# Side-chain edits in an antibody against a protein adenylyltransferase

The target is a protein adenylyltransferase, or possibly one domain of it. Its binding site is mostly helical, bordered by loops, and mixes hydrophobic side chains with charged ones, many of them acidic.

Target sequence: MDALSLLREHEPELKKRFSVAKIGIFGSFSRREERLDSDVDILVTFQEGKKTFDNFMGTKFYLEDLFQRKVDLVTDAALKPLIREPILQEVVYA

The binder is an antibody Fv with these starting sequences: VH: QVQLVQSGAEVKKPGSSVKVSCKASGGTFSLHNYHWVRQAPGQGLEWIGRIFTALDDINYNQKFKGRATITADKSTSTAYMELSSLRSEDTAVYYCARLSIIEGAAMAYWGQGTLVTVSS VL: QIQLTQSPSSLSASVGDRVTITCSASSSLIKLYWYQQKPGKAPKAWIYYTSNLLSGVPSRFSGSGSGTDYTLTISSLQPEDFATYYCQQGDEFPYTFGGGTKVEIK

Here is the predicted structure of the unmutated complex.
């Protein structure tokens, strides 16, 4: 699957509809090691003051429709300290 | 301007097979969900299955599992649905449809339909 | 699989009437869609996620509901609105449709 191409195609809509500032893919999909049942790991930031429940859940549902599978949607602030730097080095932004 | 153009009408005998094609234009075929829906004369809509070409992920309605085969050819931007062991109750218009992710994954783009008539 | 029951199966109404069509699901939904189909034509997506109108759908159409009970309303019926309307759930495969509601204009 070319998950990054899918994400890039839809980034303008995510920015418009849910006030996304940056969005990227990490984990098995960024490394192209995904299995048929793999969740898609997505790192997102929202525009200042726009990290709301509606924007987060809207982004998550939109991406689950896009990828036709479960999406683990994570913000920078939600990254646990021990995994933060490895994830930030791995993420490929749209 | 996504367009889905289906193959022409077919008349088949019971026990035979039919393969309906759906050629897509106006988008990236390899990144989309193609669904098959049928409608018997005077009846409602019945979902047959779908293929997500980005993953080659295929799901069938259990009613048709074992008789329906959904495939795609990325080089020709064409999805196919084959139904085997045809019965008279398989007489229907067969539609292909593509999801619109922007519009909540609704089936927003439809082919013109292919009438398959099964008669002895 | 999730069953959808539409009511009524058909109705006749006059231009200008308010028309309401219902769709009941056998389990709670998030992704409820409505389609319009005219004779001899493919269905057209009409409403997604309960209440969002597809592009080009007139504002006299609205959708509402939650859980298992959903409605499609036409506030002032027009001659071009005669068609059959189907609900569809997209929460799980197999996708399922309601039986349809045929709207006829007097």
């Amino acid at each position: 699957m070319d998950a990054l191409s899918l994400l890039r195609e839809h980034e303008p809509e995510l920015k418009k509809r849910f006030s996304v500032a940056k969005i990227g893919i990490f984990g098995s999909f960024s490394r192209r090691e995904e299995r048929l049942d793999s969740d898609v790991d997505i790192l997102v930031t929202f525009q200042e003051g726009k990290k709301t429940f509606d924007n987060f859940m809207g982004t998550k549902f939109y991406l689950e429709d896009l990828f036709q599978r479960k999406v683990d949607l994570v913000t920078d602030a939600a990254l646990k300290p021990l995994i933060r730097e490895p994830i930030l080095q791995e993420v490929v932004y749209a | 301007q996504v367009q889905l153009v289906q193959s022409g009408a077919e008349v088949k005998k019971p026990g035979s097979s039919v393969k309906v094609s759906c050629k897509a234009s106006g988008g990236t075929f390899s990144l989309h969900n193609y669904h098959w829906v049928r409608q018997a004369p005077g009846q409602g809509l019945e979902w047959i299955g779908r293929i997500f070409t980005a993953l080659d992920d295929i799901n069938y309605n259990q009613k048709f599992k074992g008789r329906a085969t959904i495939t795609a050819d990325k080089s020709t931007s064409t999805a196919y649905m084959e139904l085997s062991s045809l019965r008279s109750e398989d007489t229907a218009v067969y539609y292909c449809a593509r999801l619109s992710i922007i519009e909540g994954a609704a089936m927003a783009y439809w082919g013109q339909g292919t009438l398959v008539t099964v008669s002895s | 699989q999730i069953q959808l029951t539409q009511s009524p199966s058909s109705l006749s109404a006059s231009v200008g009437d308010r028309v309401t069509i219902t769709c009941s699901a056998s389990s709670s939904l998030i992704k409820l869609y409505w389609y319009q189909q005219k004779p001899g034509k493919a269905p057209k997506a009409w409403i997604y996620y309960t209440s969002n109108l597809l592009s080009g759908v007139p504002s006299r159409f609205s959708g509402s509901g939650s859980g298992t009970d959903y409605t499609l309303t036409i506030s002032s019926l027009q001659p071009e609105d005669f068609a059959t309307y189907y609900c569809q759930q997209g929460d799980e495969f197999p996708y399922t449709f309601g039986g349809g509601t045929k709207v006829e204009i007097k």

Numbering is sequential along each chain and follows no antibody scheme. Every structure here is computed, and every verdict on binding comes from prediction, with nothing measured.

In the starting model, all three heavy-chain complementarity-determining regions (CDRs) touch the target, while the light chain engages target Asp65. Each candidate is built from the running best, initially this starting design, and compared with it.

## Heavy-chain Phe52→Arg

Heavy-chain Phe52, in CDR-H2, rests against target Phe67 and Gln68. With arginine in its place, predicted binding is weaker. The variant has no reliably modelled pose, but a flexible, charged side chain is probably a poor substitute for a ring beside another aromatic residue.

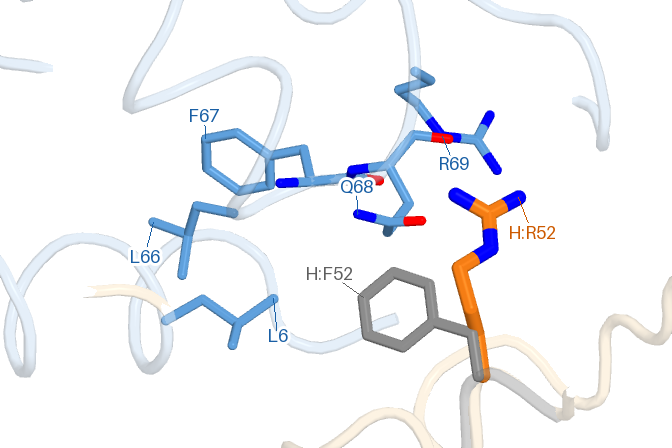
Heavy-chain Phe52→Arg is laid onto the earlier pose, with the old side chain gray, the new one orange and target residues, including Phe67 and Gln68, blue. Here and below, any dashes link polar atoms that lie close in one sampled model; the text counts only contacts that most of the models share.

## Heavy-chain Leu31→Ile and Phe52→Arg

This candidate pairs the same arginine with isoleucine at heavy-chain position 31 in CDR-H1, where leucine touches target Leu6. It is a poorer predicted binder, and its placement is uncertain. Because the arginine is unfavorable alone, the result says little about isoleucine.

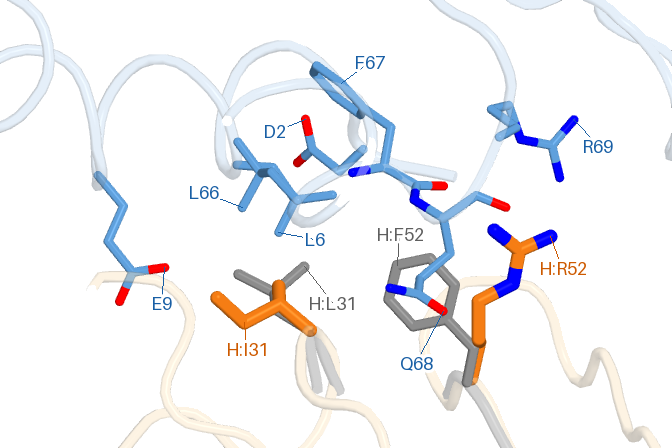
Heavy-chain Leu31→Ile and Phe52→Arg are laid onto the earlier pose near target Leu6, Phe67 and Gln68.

## Heavy-chain Ile102→Leu

In CDR-H3, heavy-chain Ile102 lies against target Glu13, and its backbone hydrogen-bonds to target Arg17. The edit to leucine is expected to hurt. No dependable contacts emerge, but since the two residues are isomers, side-chain shape likely matters here.

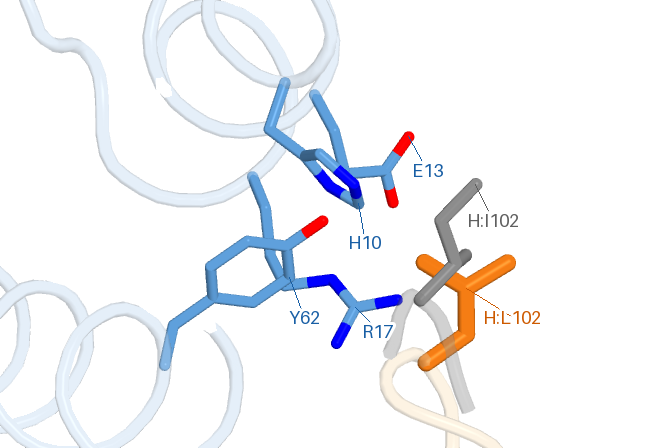
Heavy-chain Ile102→Leu is shown with target His10, Glu13, Arg17 and Tyr62.

## Heavy-chain Asn33→Pro

Proline replaces heavy-chain Asn33, a CDR-H1 residue in contact with target Gln68. Predicted affinity is essentially unchanged, so the running best stays. Proline only grazes Gln68, but heavy-chain Ala54 gains a backbone-to-backbone hydrogen bond with target Asp2, and heavy-chain Leu55 reaches target Ala3 and Leu6. The gains and the loss may cancel.

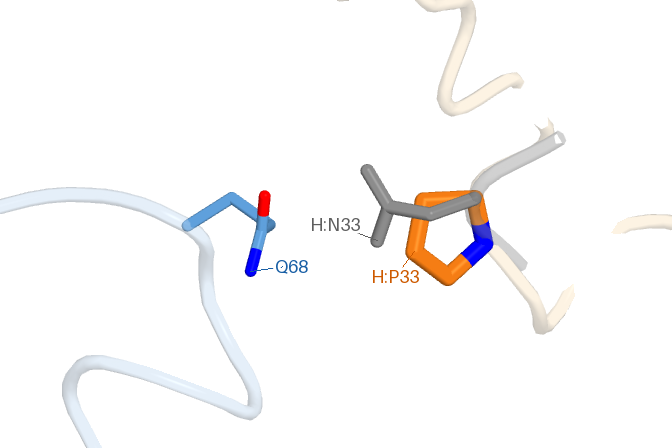
Heavy-chain Asn33→Pro is shown beside target Gln68.

## Light-chain Tyr49→Arg

Light-chain Tyr49, in CDR-L2, hydrogen-bonds to target Asp65. Arginine here is predicted to destabilize the complex, and the resulting geometry is unresolved. Although arginine complements aspartate in charge, the rigid tyrosine may position its hydrogen-bond donor better.

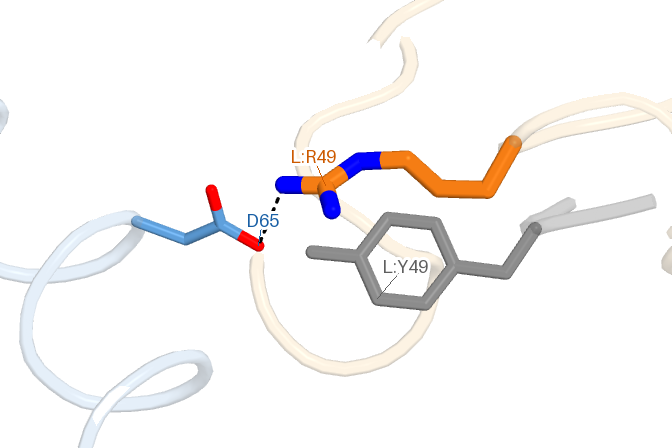
Light-chain Tyr49→Arg is shown beside target Asp65.

## Heavy-chain Ala105→Val

Valine adds bulk at heavy-chain Ala105, a CDR-H3 residue that sits against target Asp65. Predicted affinity is lower. Without a trustworthy pose the cause is open, though there may be too little room for a branched side chain.

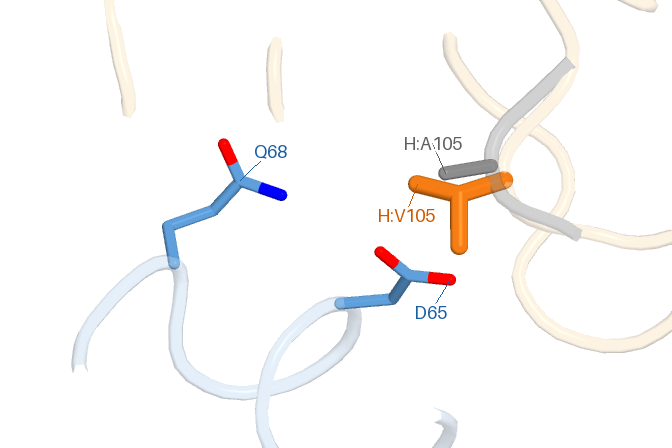
Heavy-chain Ala105→Val is laid onto the earlier pose near target Asp65 and Gln68.

## Heavy-chain Arg50→Gln

Heavy-chain Arg50, in CDR-H2, only brushes target Gln68. Changing it to glutamine gives weaker predicted binding and no settled pose. So slight an original contact does not explain the result.

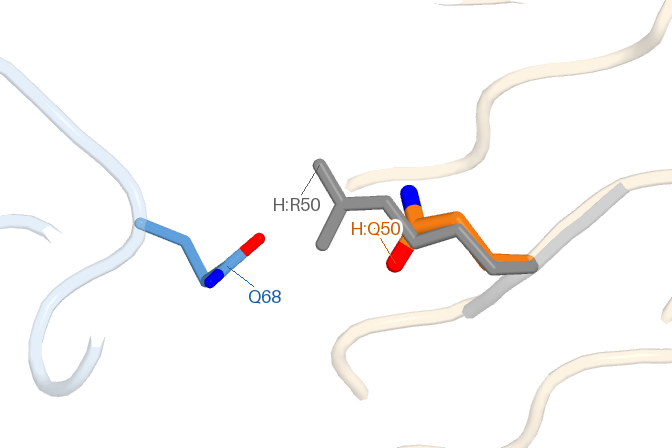
Heavy-chain Arg50→Gln is laid onto the earlier pose near target Gln68.

## Heavy-chain Thr53→Leu

Heavy-chain Thr53, also in CDR-H2, makes no consistent contact with the target. With leucine, predicted affinity is far higher, and this candidate replaces the starting design as the running best.

The leucine has no consistent contact either, but other heavy-chain residues gain some: Leu31 meets target Ser5, Leu55 meets target Leu6, and the Ala54 backbone hydrogen-bonds to that of target Asp2. The edit may act indirectly, by settling the loop. Similar contacts accompany Asn33→Pro without benefit, however, so they are at most a partial explanation.

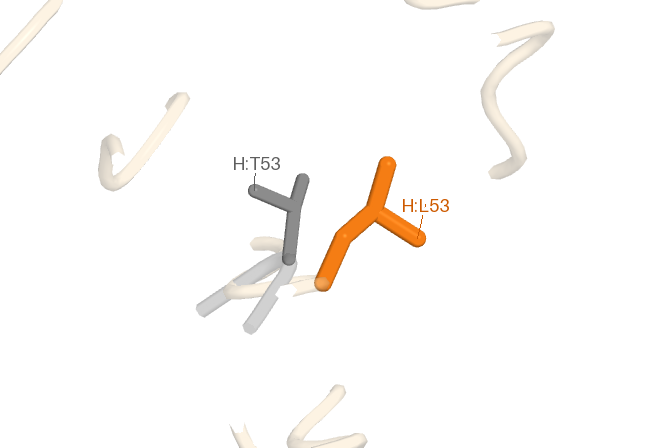
Heavy-chain Thr53→Leu is shown with no target residue near enough to draw.

## Heavy-chain Leu31→Thr

Heavy-chain Leu31 now lies across target Asp2, Ser5 and Leu6. Shortening it to threonine is expected to hurt. Threonine merely skims target Glu9, heavy-chain Ala54 loses its bond to Asp2, and heavy-chain Leu55 leaves target Met1 and Leu6. The smaller residue probably lacks the reach to hold this end of the target.

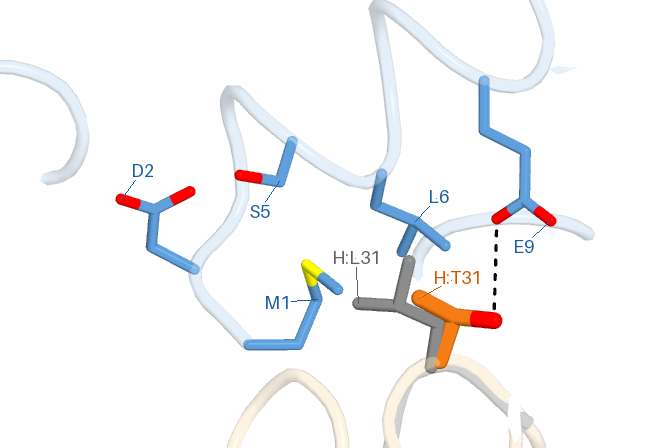
Heavy-chain Leu31→Thr is shown with target Asp2, Ser5, Leu6 and Glu9.

## Heavy-chain Leu31→Glu

Glutamate replaces the same leucine over target Asp2, Ser5 and Leu6. Predicted binding is weaker than for the running best. The new side chain touches target Met1 but lies near target Glu9, suggesting charge repulsion. Heavy-chain Ala54 trades its Asp2 bond for contact with Met1, while heavy-chain Phe52 and Leu55 lose Leu6 and Met1, respectively.

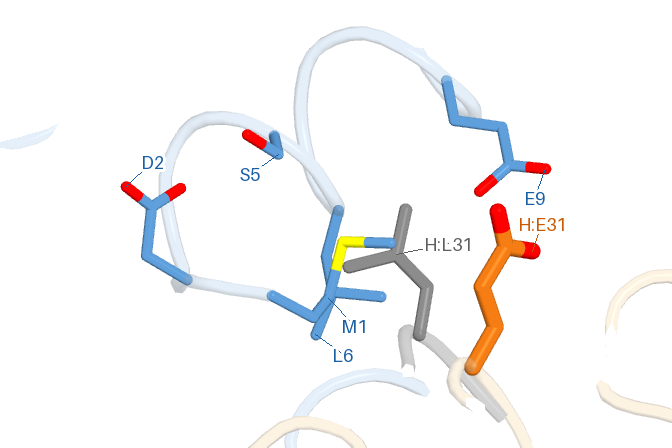
Heavy-chain Leu31→Glu is shown with target Met1, Asp2, Leu6 and Glu9.

## Light-chain Ile30→Arg

Light-chain Ile30, in CDR-L1, has no lasting contact with the target. The arginine candidate is a better predicted binder and becomes the running best. Arg30 rests against target Phe61, so its length likely extends the interface to a surface that isoleucine cannot reach.

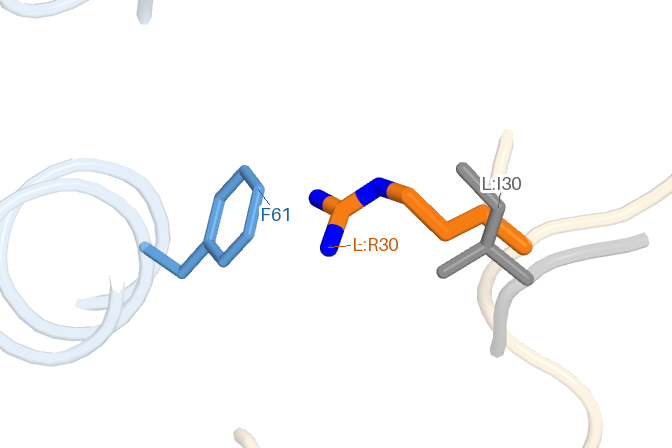
Light-chain Ile30→Arg is shown beside target Phe61.

## Heavy-chain Ala105→Asn

Asparagine puts an amide where heavy-chain Ala105 meets target Asp65. Predicted affinity is far lower. Asn105 hydrogen-bonds to the Asp65 backbone, and heavy-chain Arg50 to target Gln68, but heavy-chain Ile101 loses contact with Asp65, and heavy-chain Ala54 with target Leu6. Together with the valine result, this suggests a tight space where new hydrogen bonds cannot repay disturbed packing.

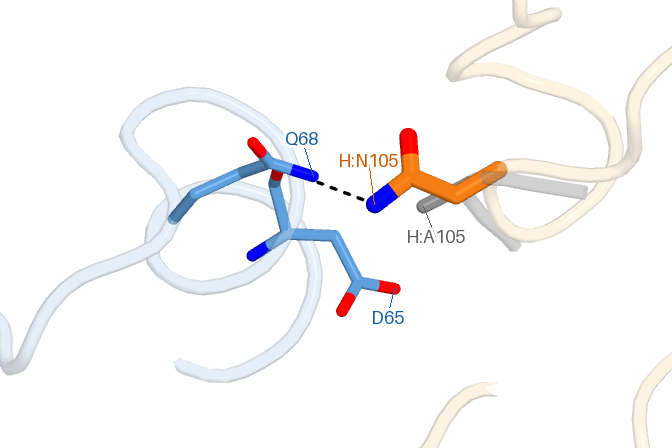
Heavy-chain Ala105→Asn is shown with target Asp65 and Gln68.

## Heavy-chain Leu31→His and light-chain Lys31→Arg

In the running best, heavy-chain Leu31 touches target Ser5 and Leu6, and light-chain Lys31, in CDR-L1, forms a salt bridge with target Asp65. Replacing them with histidine and arginine, respectively, is predicted to stabilize the complex, and both edits are carried forward.

Histidine keeps the leucine's contacts, adds target Glu9, and hydrogen-bonds to Ser5 and Glu9. Arginine preserves the salt bridge. Histidine plausibly supplies the reach that threonine lacks without glutamate's negative charge, but neither edit is tested alone, so the credit belongs to the pair.

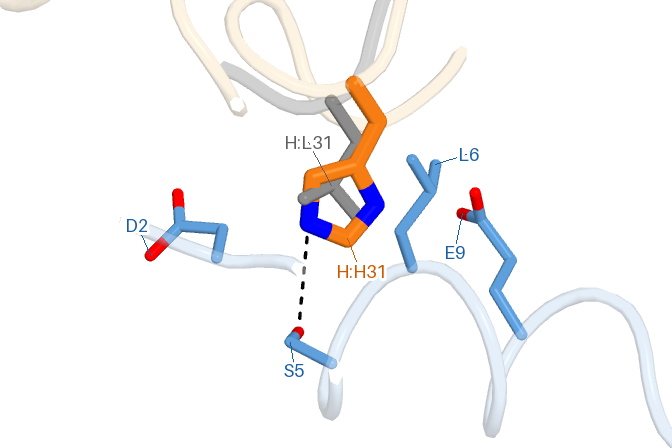
Heavy-chain Leu31→His is shown with target Asp2, Ser5, Leu6 and Glu9.

## Heavy-chain Gly104→Pro and light-chain Arg30→Val

Heavy-chain Gly104, in CDR-H3, scarcely meets target Asp65, while light-chain Arg30 touches target Phe61 and now forms a salt bridge with target Glu64. With proline and valine in their places, predicted binding is far weaker.

Valine loses the arginine's contacts, and proline stays at the fringe of Asp65. Heavy-chain Phe52, Ile101 and Ile102 each lose some packing, and heavy-chain Asp56 approaches the like-charged target Glu34, although target Gln68 gains partners in heavy-chain Leu99 and light-chain Tyr95. The missing arginine, a stiffened loop or both could be responsible.

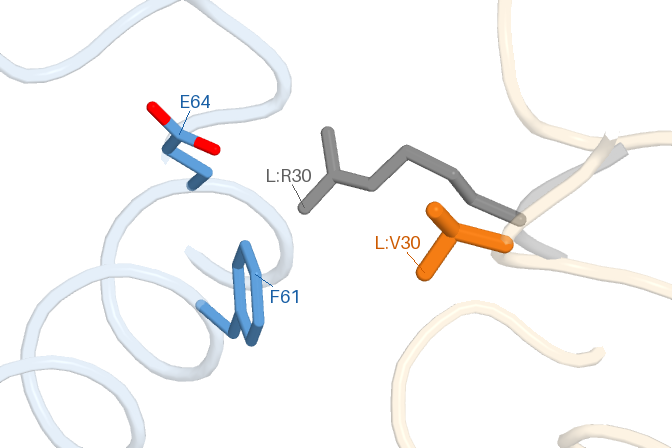
Light-chain Arg30→Val is shown with target Phe61 and Glu64.

## Heavy-chain Gly104→His

Here heavy-chain Gly104, at the edge of target Asp65, alone becomes histidine. The edit is expected to hurt. Histidine hydrogen-bonds to target Arg17, and heavy-chain Leu99 and light-chain Tyr95 again engage target Gln68. However, heavy-chain Asn33 and Phe52 lose Gln68, and heavy-chain Ile101 loses Asp65. The resemblance to the proline candidate suggests that glycine permits a loop shape that larger residues disturb.

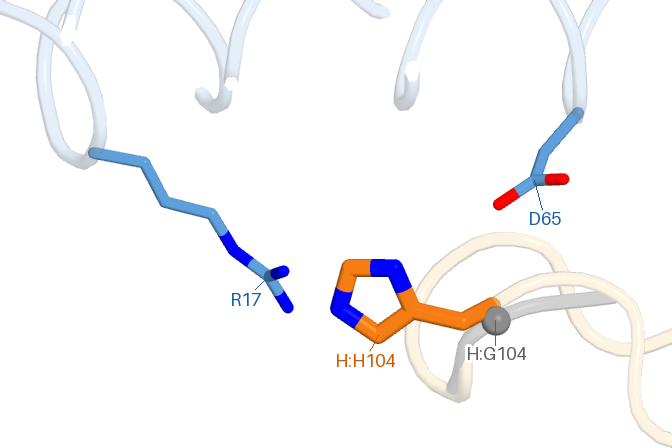
Heavy-chain Gly104→His is shown with target Arg17 and Asp65.

## The overall best design

The best design carries heavy-chain Leu31→His and Thr53→Leu with light-chain Ile30→Arg and Lys31→Arg. Its predicted binding is far stronger than that of the starting design, and its interface is modelled with confidence.

Final sequences: VH: QVQLVQSGAEVKKPGSSVKVSCKASGGTFSHHNYHWVRQAPGQGLEWIGRIFLALDDINYNQKFKGRATITADKSTSTAYMELSSLRSEDTAVYYCARLSIIEGAAMAYWGQGTLVTVSS VL: QIQLTQSPSSLSASVGDRVTITCSASSSLRRLYWYQQKPGKAPKAWIYYTSNLLSGVPSRFSGSGSGTDYTLTISSLQPEDFATYYCQQGDEFPYTFGGGTKVEIK

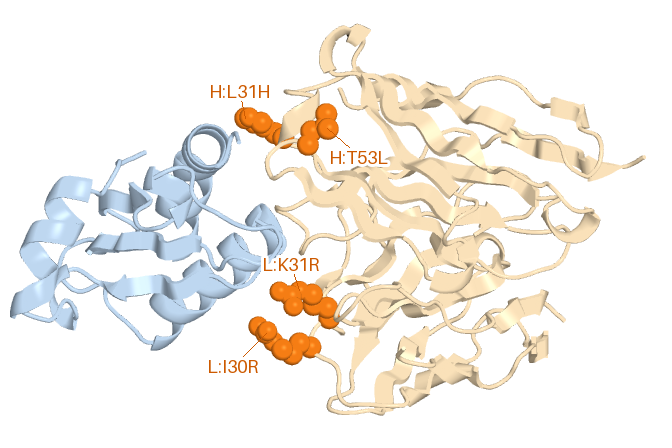
The whole final complex shows the target in pale blue, the binder in pale orange and side chains that differ from the start as orange spheres.

## What this target wants from a binder

The predictions favor a hydrophobic center supplied by the heavy chain. Its aromatic Phe52 and aliphatic Leu55 gather around target Phe67, while its Ile101 and Ile102 cover target Tyr62 and nearby helical residues. Leucine is preferred to threonine at heavy-chain position 53, apparently as indirect support.

Around that center, they favor hydrogen bonds and complementary charges. Light-chain Arg30 serves target Phe61 and Glu64, and light-chain Tyr49 and a basic residue at light-chain position 31 serve target Asp65. Heavy-chain His31 meets target Ser5 and Glu9, and heavy-chain Asp57 pairs with target Arg69.

In the heavy chain, the predictions argue against enlarging Gly104 or Ala105, placing a short or acidic residue at position 31, or exchanging Arg50 for glutamine or Ile102 for leucine. They also disfavor arginine in place of heavy-chain Phe52 or light-chain Tyr49. On this surface, an added polar contact is expected to help only when the surrounding packing survives.